# Fitting a helical minibinder to Q56419

The site on the target, UniProt Q56419, poses a mixed chemical problem. Its helices expose leucines and valines that suit a nonpolar partner, while nearby loops present arginines and backbone groups that need polar partners once water is displaced. A binder has to accommodate both surfaces.

Target sequence: MEGRTLEEVQEEVFKRHGVLVPKKELEDLAKALEEAGLLLTEKVEARLKEEEEKLKRERPMRLAGLSYPEGEREARAFLEAFRASYPGEGEEARVLLMPHLEPSRVPEVYGAALAALEKTPPPERIYLVGVAHRPLKEKAAALPVPFQTPFGPALPDLPALQALDALLPFELFNTPLAFREEHSLELPLFFLKGRFPEARVLPLLVARRSPELGEALKVVLRDFPGLLVLAVDLSHVGPRFGDTPLTRTLAEEARRRDLGFLERLAEGEPEAALAFLGANPTRIDGVEVVASLLPLLRERKGKVLAHRLDLEAPTLSAVGAGTLVL

Starting minibinder, 104 residues in four helices: SMEEKIRELAEKLAKLAQELAELAAQGEDPEELEKKMEEFIRVVLELHELDKEKNNPEAEYWLEMTIELVWEFLDAFREGNVEDAVELLMYIAEAAEFLAEALS

Predicted starting complex, target first:
Amino acid sequence: MEGRTLEEVQEEVFKRHGVLVPKKELEDLAKALEEAGLLLTEKVEARLKEEEEKLKRERPMRLAGLSYPEGEREARAFLEAFRASYPGEGEEARVLLMPHLEPSRVPEVYGAALAALEKTPPPERIYLVGVAHRPLKEKAAALPVPFQTPFGPALPDLPALQALDALLPFELFNTPLAFREEHSLELPLFFLKGRFPEARVLPLLVARRSPELGEALKVVLRDFPGLLVLAVDLSHVGPRFGDTPLTRTLAEEARRRDLGFLERLAEGEPEAALAFLGANPTRIDGVEVVASLLPLLRERKGKVLAHRLDLEAPTLSAVGAGTLVL
Amino acid sequence: SMEEKIRELAEKLAKLAQELAELAAQGEDPEELEKKMEEFIRVVLELHELDKEKNNPEAEYWLEMTIELVWEFLDAFREGNVEDAVELLMYIAEAAEFLAEALS
Repeated sequence: MEGRTLEEVQEEVFKRHGVLVPKKELEDLAKALEEAGLLLTEKVEARLKEEEEKLKRERPMRLAGLSYPEGEREARAFLEAFRASYPGEGEEARVLLMPHLEPSRVPEVYGAALAALEKTPPPERIYLVGVAHRPLKEKAAALPVPFQTPFGPALPDLPALQALDALLPFELFNTPLAFREEHSLELPLFFLKGRFPEARVLPLLVARRSPELGEALKVVLRDFPGLLVLAVDLSHVGPRFGDTPLTRTLAEEARRRDLGFLERLAEGEPEAALAFLGANPTRIDGVEVVASLLPLLRERKGKVLAHRLDLEAPTLSAVGAGTLVL
Repeated sequence: SMEEKIRELAEKLAKLAQELAELAAQGEDPEELEKKMEEFIRVVLELHELDKEKNNPEAEYWLEMTIELVWEFLDAFREGNVEDAVELLMYIAEAAEFLAEALS
């Protein structure tokens, strides 16, 4: 009969704890790191310093050819295909919640965002608020430089960014490297720039709850009106996120939790939406953004246009994505 | 206390991540690195189990950041992106240090 190998034992640990590290991968990693040694660390540090200096001038595309086409013509066709994947009509948005998950995984959710943008008068500027996936020095950050897209550079709204910085108790322009690979800005920006090529952008990241950010943005939006975009994902469930393997029941619960959260936001009740999540054992990727922006979400009614819980079969895990207009 | 345990694990994780990134101390021996990687994974798993205590929002944030960075590290390794893996170990060390500070 079959004996258990080290790989089989490690696979069982993965199923229980969401981590799989076969012995061969550890051996290969150890060999690669040993061969690189101190020079690899110094090389990485030098690269990061060089890239930080470049990010003070522009933010290049990182996901072109991977998540969306590099060429403008192909990128335009990509937008149209995504719009076609959502057969419904949108509604005008003053606030748009949309995902930052890989677009090909949730095409109709991005299509719903495009449908909302079709109903939205072209804004002078877009306040694009994503989720920091790297440590920030402060609770939030911005990068006041052009972000490259296949549709040309998305130019920063420097007067609005400077006004925002002046209202905060911390320097807003504090962690350029956190923007280098931040897909929660780049992926939504592709869709926004494609639909609103003349809009300037305020590219913002939230790491931790910042009530001061929400209050400052409320003031800045009076003088610099624009579209507010919350670029956030929803429920994270399964072993990759510290839960048991995803079952049909857990998926149904996650979907219900996502929709309950979105529907309370759509009723203009962001505090109730946060309270609804209170006892959940898993997280929603947008919580820190919503909690920071309460003054901008209160009493603003709207509609949920789309939702999908995207299944990640290799990890028995899932991530929720939704489109909400307020 | 639970917070003291999490703090001790976070400090240990930051040190392990830094040691894994700084192989120039030349452990002479892939077996030592493999042993440290196994310990690193075990500490991550222990932190996952303790993540269920939600009494400190700052610590909850840094713990969740640390866990997400570990997943990115494993993905970079599986794709053969060694430089990216080393970079992610540096971010993991930073996030784990902030976690420990939040619990001080």

The structures and binding effects described here were all predicted by computation, not measured.

## Trial 1: E64Q

E64Q left predicted affinity essentially unchanged and was not kept. On binder helix 3, the glutamate had rested against target R283; glutamine hydrogen-bonded to it and touched target T282. Binder E68 lost its salt bridge to the same arginine, possibly cancelling any benefit.

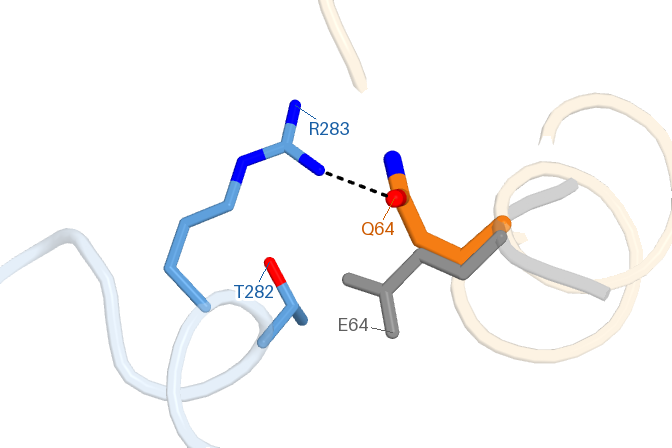
E64Q beside target T282 and R283, with the old side chain gray, the new one orange and target residues blue. These views use one predicted model apiece and draw its polar contacts as dashes; the discussion ignores those that don't recur across predictions.

## Trial 2: A25G, Q26D and H48Y

With A25G, Q26D and H48Y, predicted affinity increased greatly, giving a new best design so far. On binder helix 2, H48 had contacted only target G242. Tyrosine retained that contact, reached target V13, H17 and V19, and hydrogen-bonded to the backbone of target P239. On binder helix 1, G25 and D26 merely grazed the region around target L38.

Tyrosine is the likeliest contributor, since its ring can cover nonpolar surface while its hydroxyl satisfies a backbone group, but it was never tested alone.

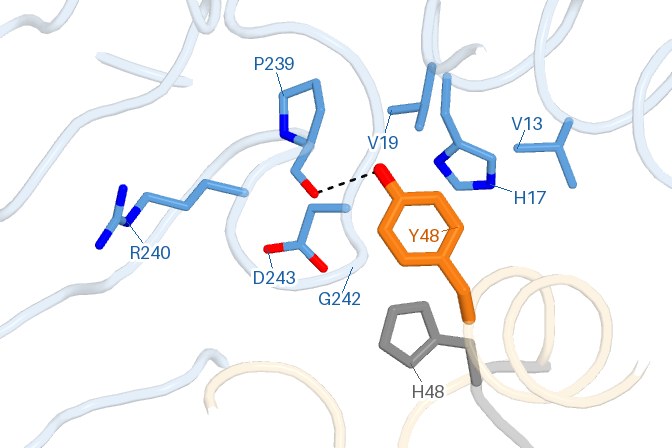
H48Y among target V13, H17, V19, P239 and G242.

## Trial 3: L33I and K52R

The pair L33I and K52R ranked level with the best design so far and was dropped. Isoleucine, on binder helix 2, met target A30, L33 and E34 just as leucine had. In a binder loop, K52 had sat near the like-charged target R283, whereas R52 found no lasting partner.

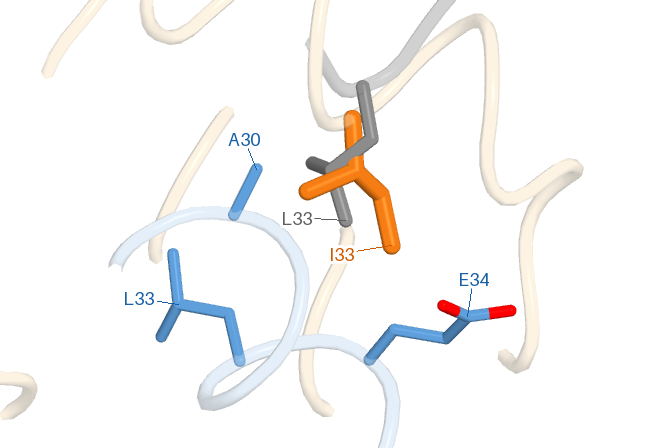
L33I with target A30, L33 and E34.

## Trial 4: M37L

M37L made no appreciable difference to predicted binding and was set aside. Methionine on binder helix 2 had touched target L29, and leucine added target L26 and A30. Both side chains are hydrophobic and may serve this patch equally well.

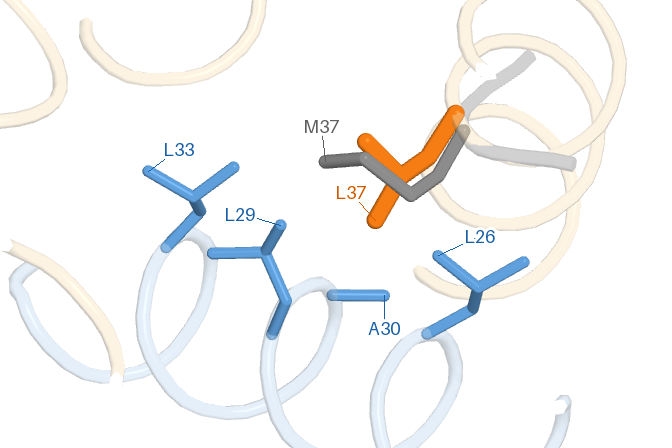
M37L facing target L26, L29, A30 and L33.

## Trial 5: L33I and E34K

Predicted affinity held steady with L33I and E34K, so neither was adopted here. Binder I33 again preserved leucine's contacts. Binder position 34 traded contact with target A30 for a salt bridge to target E27. Such pairs often yield little when water competes for both charges, which may have applied here.

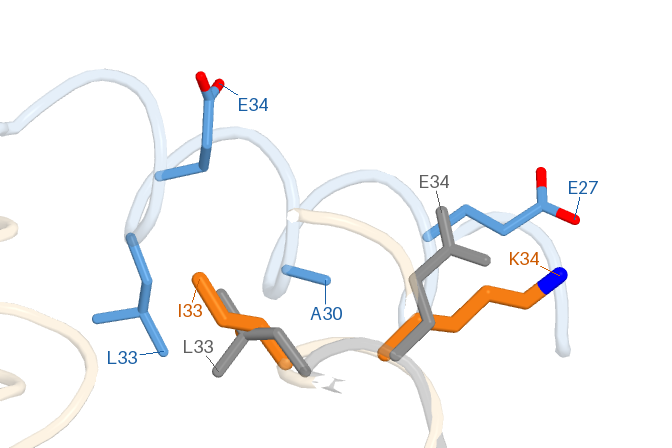
L33I and E34K near target E27, A30, L33 and E34.

## Trial 6: L33I, M37L, K52R and F98R

Combining L33I, M37L, K52R and F98R was predicted to strengthen binding, and all four were carried forward. Binder I33 and L37 repeated their earlier contacts, and R52 brushed target G242. On binder helix 4, F98 had lacked a stable contact; arginine hydrogen-bonded to the backbone of target L136, although it approached the positive target R208.

Only F98R was previously untried, but the gain could also have depended on the combination.

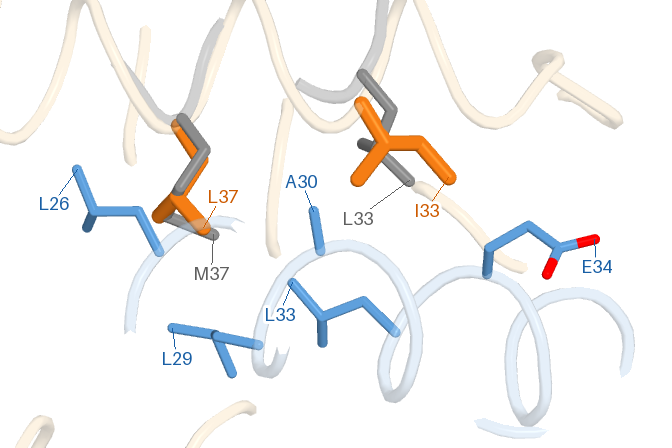
M37L and L33I against target L26, L29, A30, L33 and E34.

## Trial 7: N55D, E64Q and L74M

Together, N55D, E64Q and L74M left the ranking much the same and were discarded. Binder loop position 55 stayed out of steady contact. On binder helix 3, Q64 gave up glutamate's salt bridge to target R283, while M74 reached target L29 where leucine had skimmed target V21. The loss and gain may have balanced.

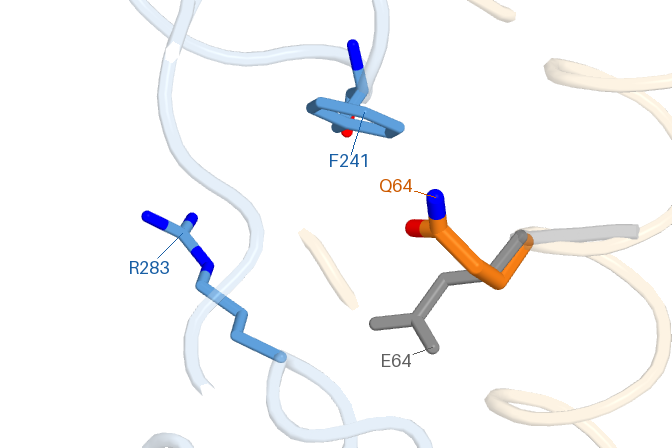
E64Q with target F241 and R283.

## Trial 8: L74M

Alone, L74M was also neutral for predicted affinity, and leucine stayed. This time methionine only lightly touched target V21 and E25, suggesting that its reach to target L29 was not dependable.

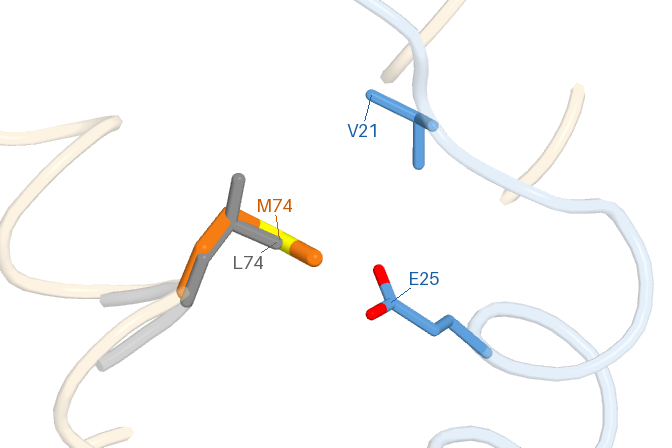
L74M beside target V21 and E25.

## Trial 9: I41L, E46L and W71Q

I41L, E46L and W71Q were predicted to impair binding and were rejected. Binder L41 retained contact with target V21 and L26, and position 46 shifted from target M1 to target V9, Q10 and V13. On binder helix 3, Q71 preserved tryptophan's hydrogen bond to the backbone of target R240 but lost target V19.

Removing a broad ring from nonpolar surface plausibly hurt, although the other substitutions could share responsibility.

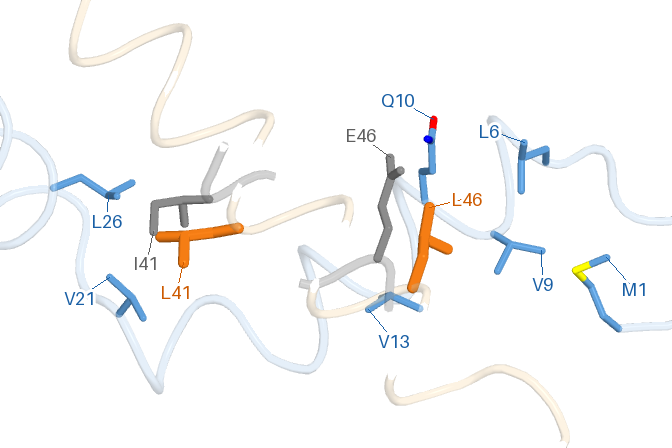
E46L and I41L with target M1, V9, Q10, V13, V21 and L26.

## Trial 10: Y61H and E64Q

The design carrying Y61H and E64Q ranked higher and became the best design so far. On binder helix 3, H61 maintained tyrosine's contacts with target A207 and R208 and added a hydrogen bond to the A207 backbone. Binder Q64 exchanged the salt bridge with target R283 for a hydrogen bond to the backbone of target F241.

E64Q had brought no gain earlier, which points toward histidine or the pairing.

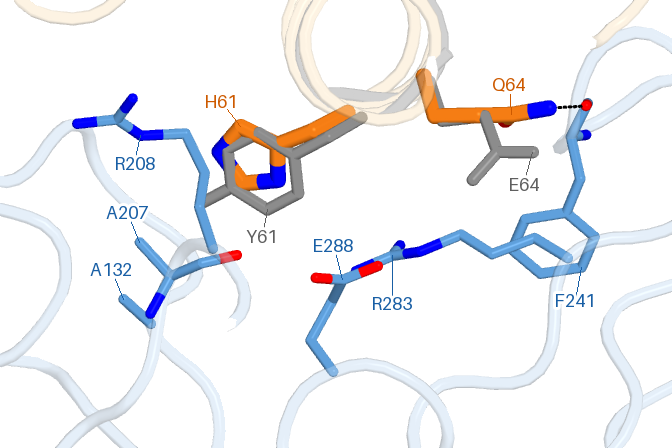
Y61H and E64Q among target A207, R208, F241 and R283.

## Trial 11: H61Y and D84K

Predicted affinity decreased with H61Y and D84K, and neither was retained. Restoring tyrosine removed the hydrogen bond to target A207. On binder helix 4, D84 had grazed target R47; lysine paired with target E181 but lay near target R134 and R180. The lost bond, charge repulsion or both could explain the decline.

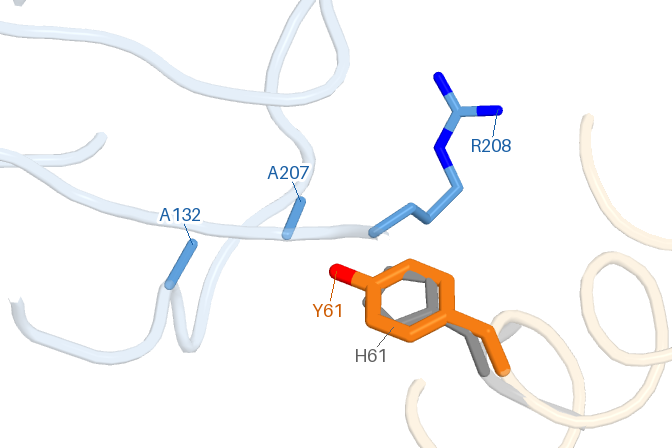
H61Y beside target A132, A207 and R208.

## Trial 12: E38H

E38H ranked about the same as the best design so far and went no further. Histidine on binder helix 2 stayed against target L6 and replaced a salt bridge to target K23 with contact to target L26, apparently an even trade.

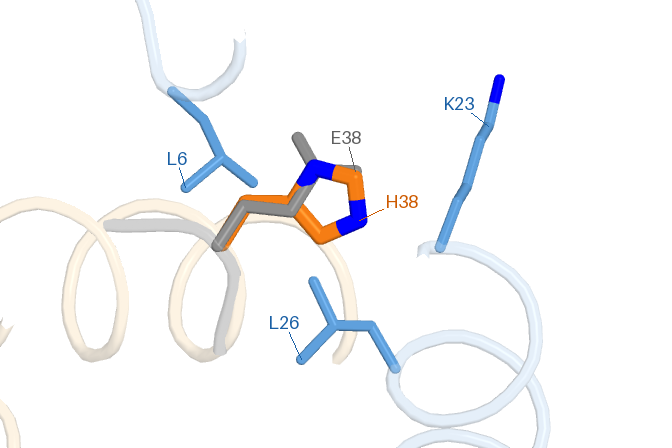
E38H with target L6, K23 and L26.

## Trial 13: E60D, L74M and S104D

No clear change in predicted binding followed E60D, L74M and S104D, so they were left out. Binder D60 hydrogen-bonded to target T282, where glutamate had made no steady contact. Binder M74 again skimmed target V21 and E25, and position 104 remained unengaged. An added hydrogen bond need not help, because it replaces bonds to water.

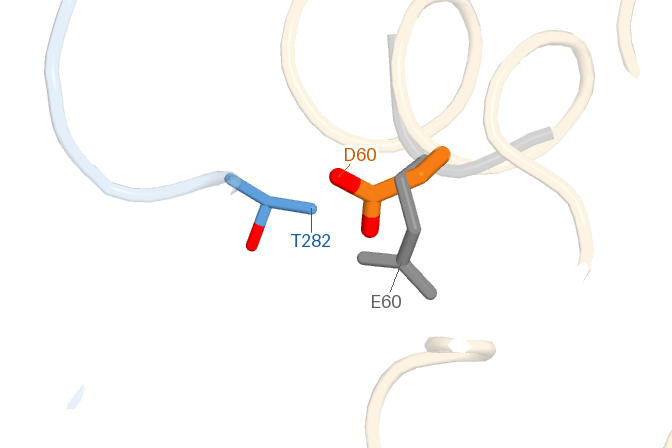
E60D next to target T282.

## Trial 14: R42K and V44F

R42K and V44F were predicted to improve binding slightly, and both were kept. On binder helix 2, K42 held arginine's contacts with target T5 and L6 and added a hydrogen bond to the backbone of target R4. That bond may have helped. Binder position 44 had no consistent target contact before or after, so the contacts leave its role unexplained.

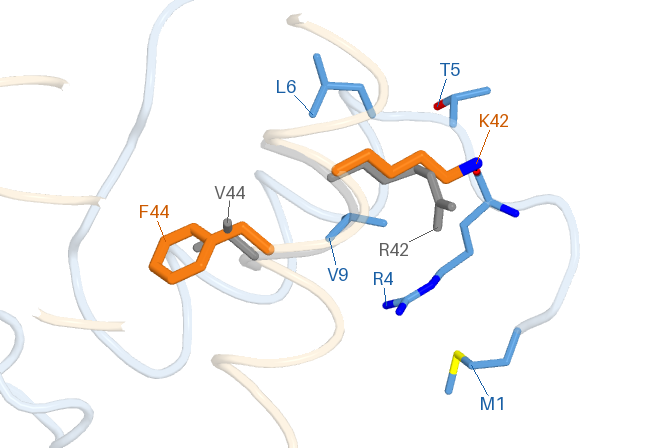
R42K and V44F with target M1, R4, T5, L6 and V9.

## The final design

Trial 14 produced the best design overall, which ranked far higher than the start. It carried A25G, Q26D, L33I, M37L, R42K, V44F, H48Y, K52R, Y61H, E64Q and F98R.

Final sequence: SMEEKIRELAEKLAKLAQELAELAGDGEDPEEIEKKLEEFIKVFLELYELDREKNNPEAEHWLQMTIELVWEFLDAFREGNVEDAVELLMYIAEAAERLAEALS

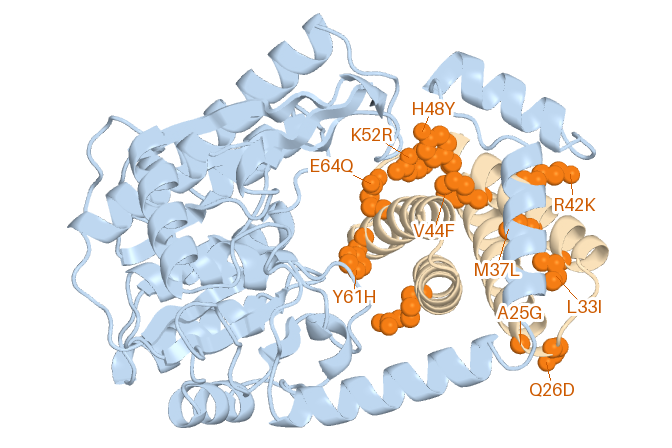
The final complex, with the target pale blue, the binder pale orange and side chains that differ from the start as orange spheres.

## What this target wants from a binder

The predictions favored nonpolar coverage of the target's helices, supplied by binder I33, L37, I41, L45, F73, F77, V86 and M90. Binder W62, M65 and Y91 covered target P135, while acidic binder E58, E68, E72, D75, E83 and E87 paired with target arginines. Most of these positions were never varied, so their importance is inferred from contacts.

Each predicted gain included a side chain newly hydrogen-bonded to target backbone, though always alongside other substitutions. Those bonds persisted in the final model for binder Y48, H61 and K42, with tyrosine at 48 accompanying the largest gain.

The predictions favored keeping a large aromatic at binder position 71, histidine at 61 and an acid at 84. More tentatively, they argued against uncovering target V19 or placing positive charge beside target R134 and R180.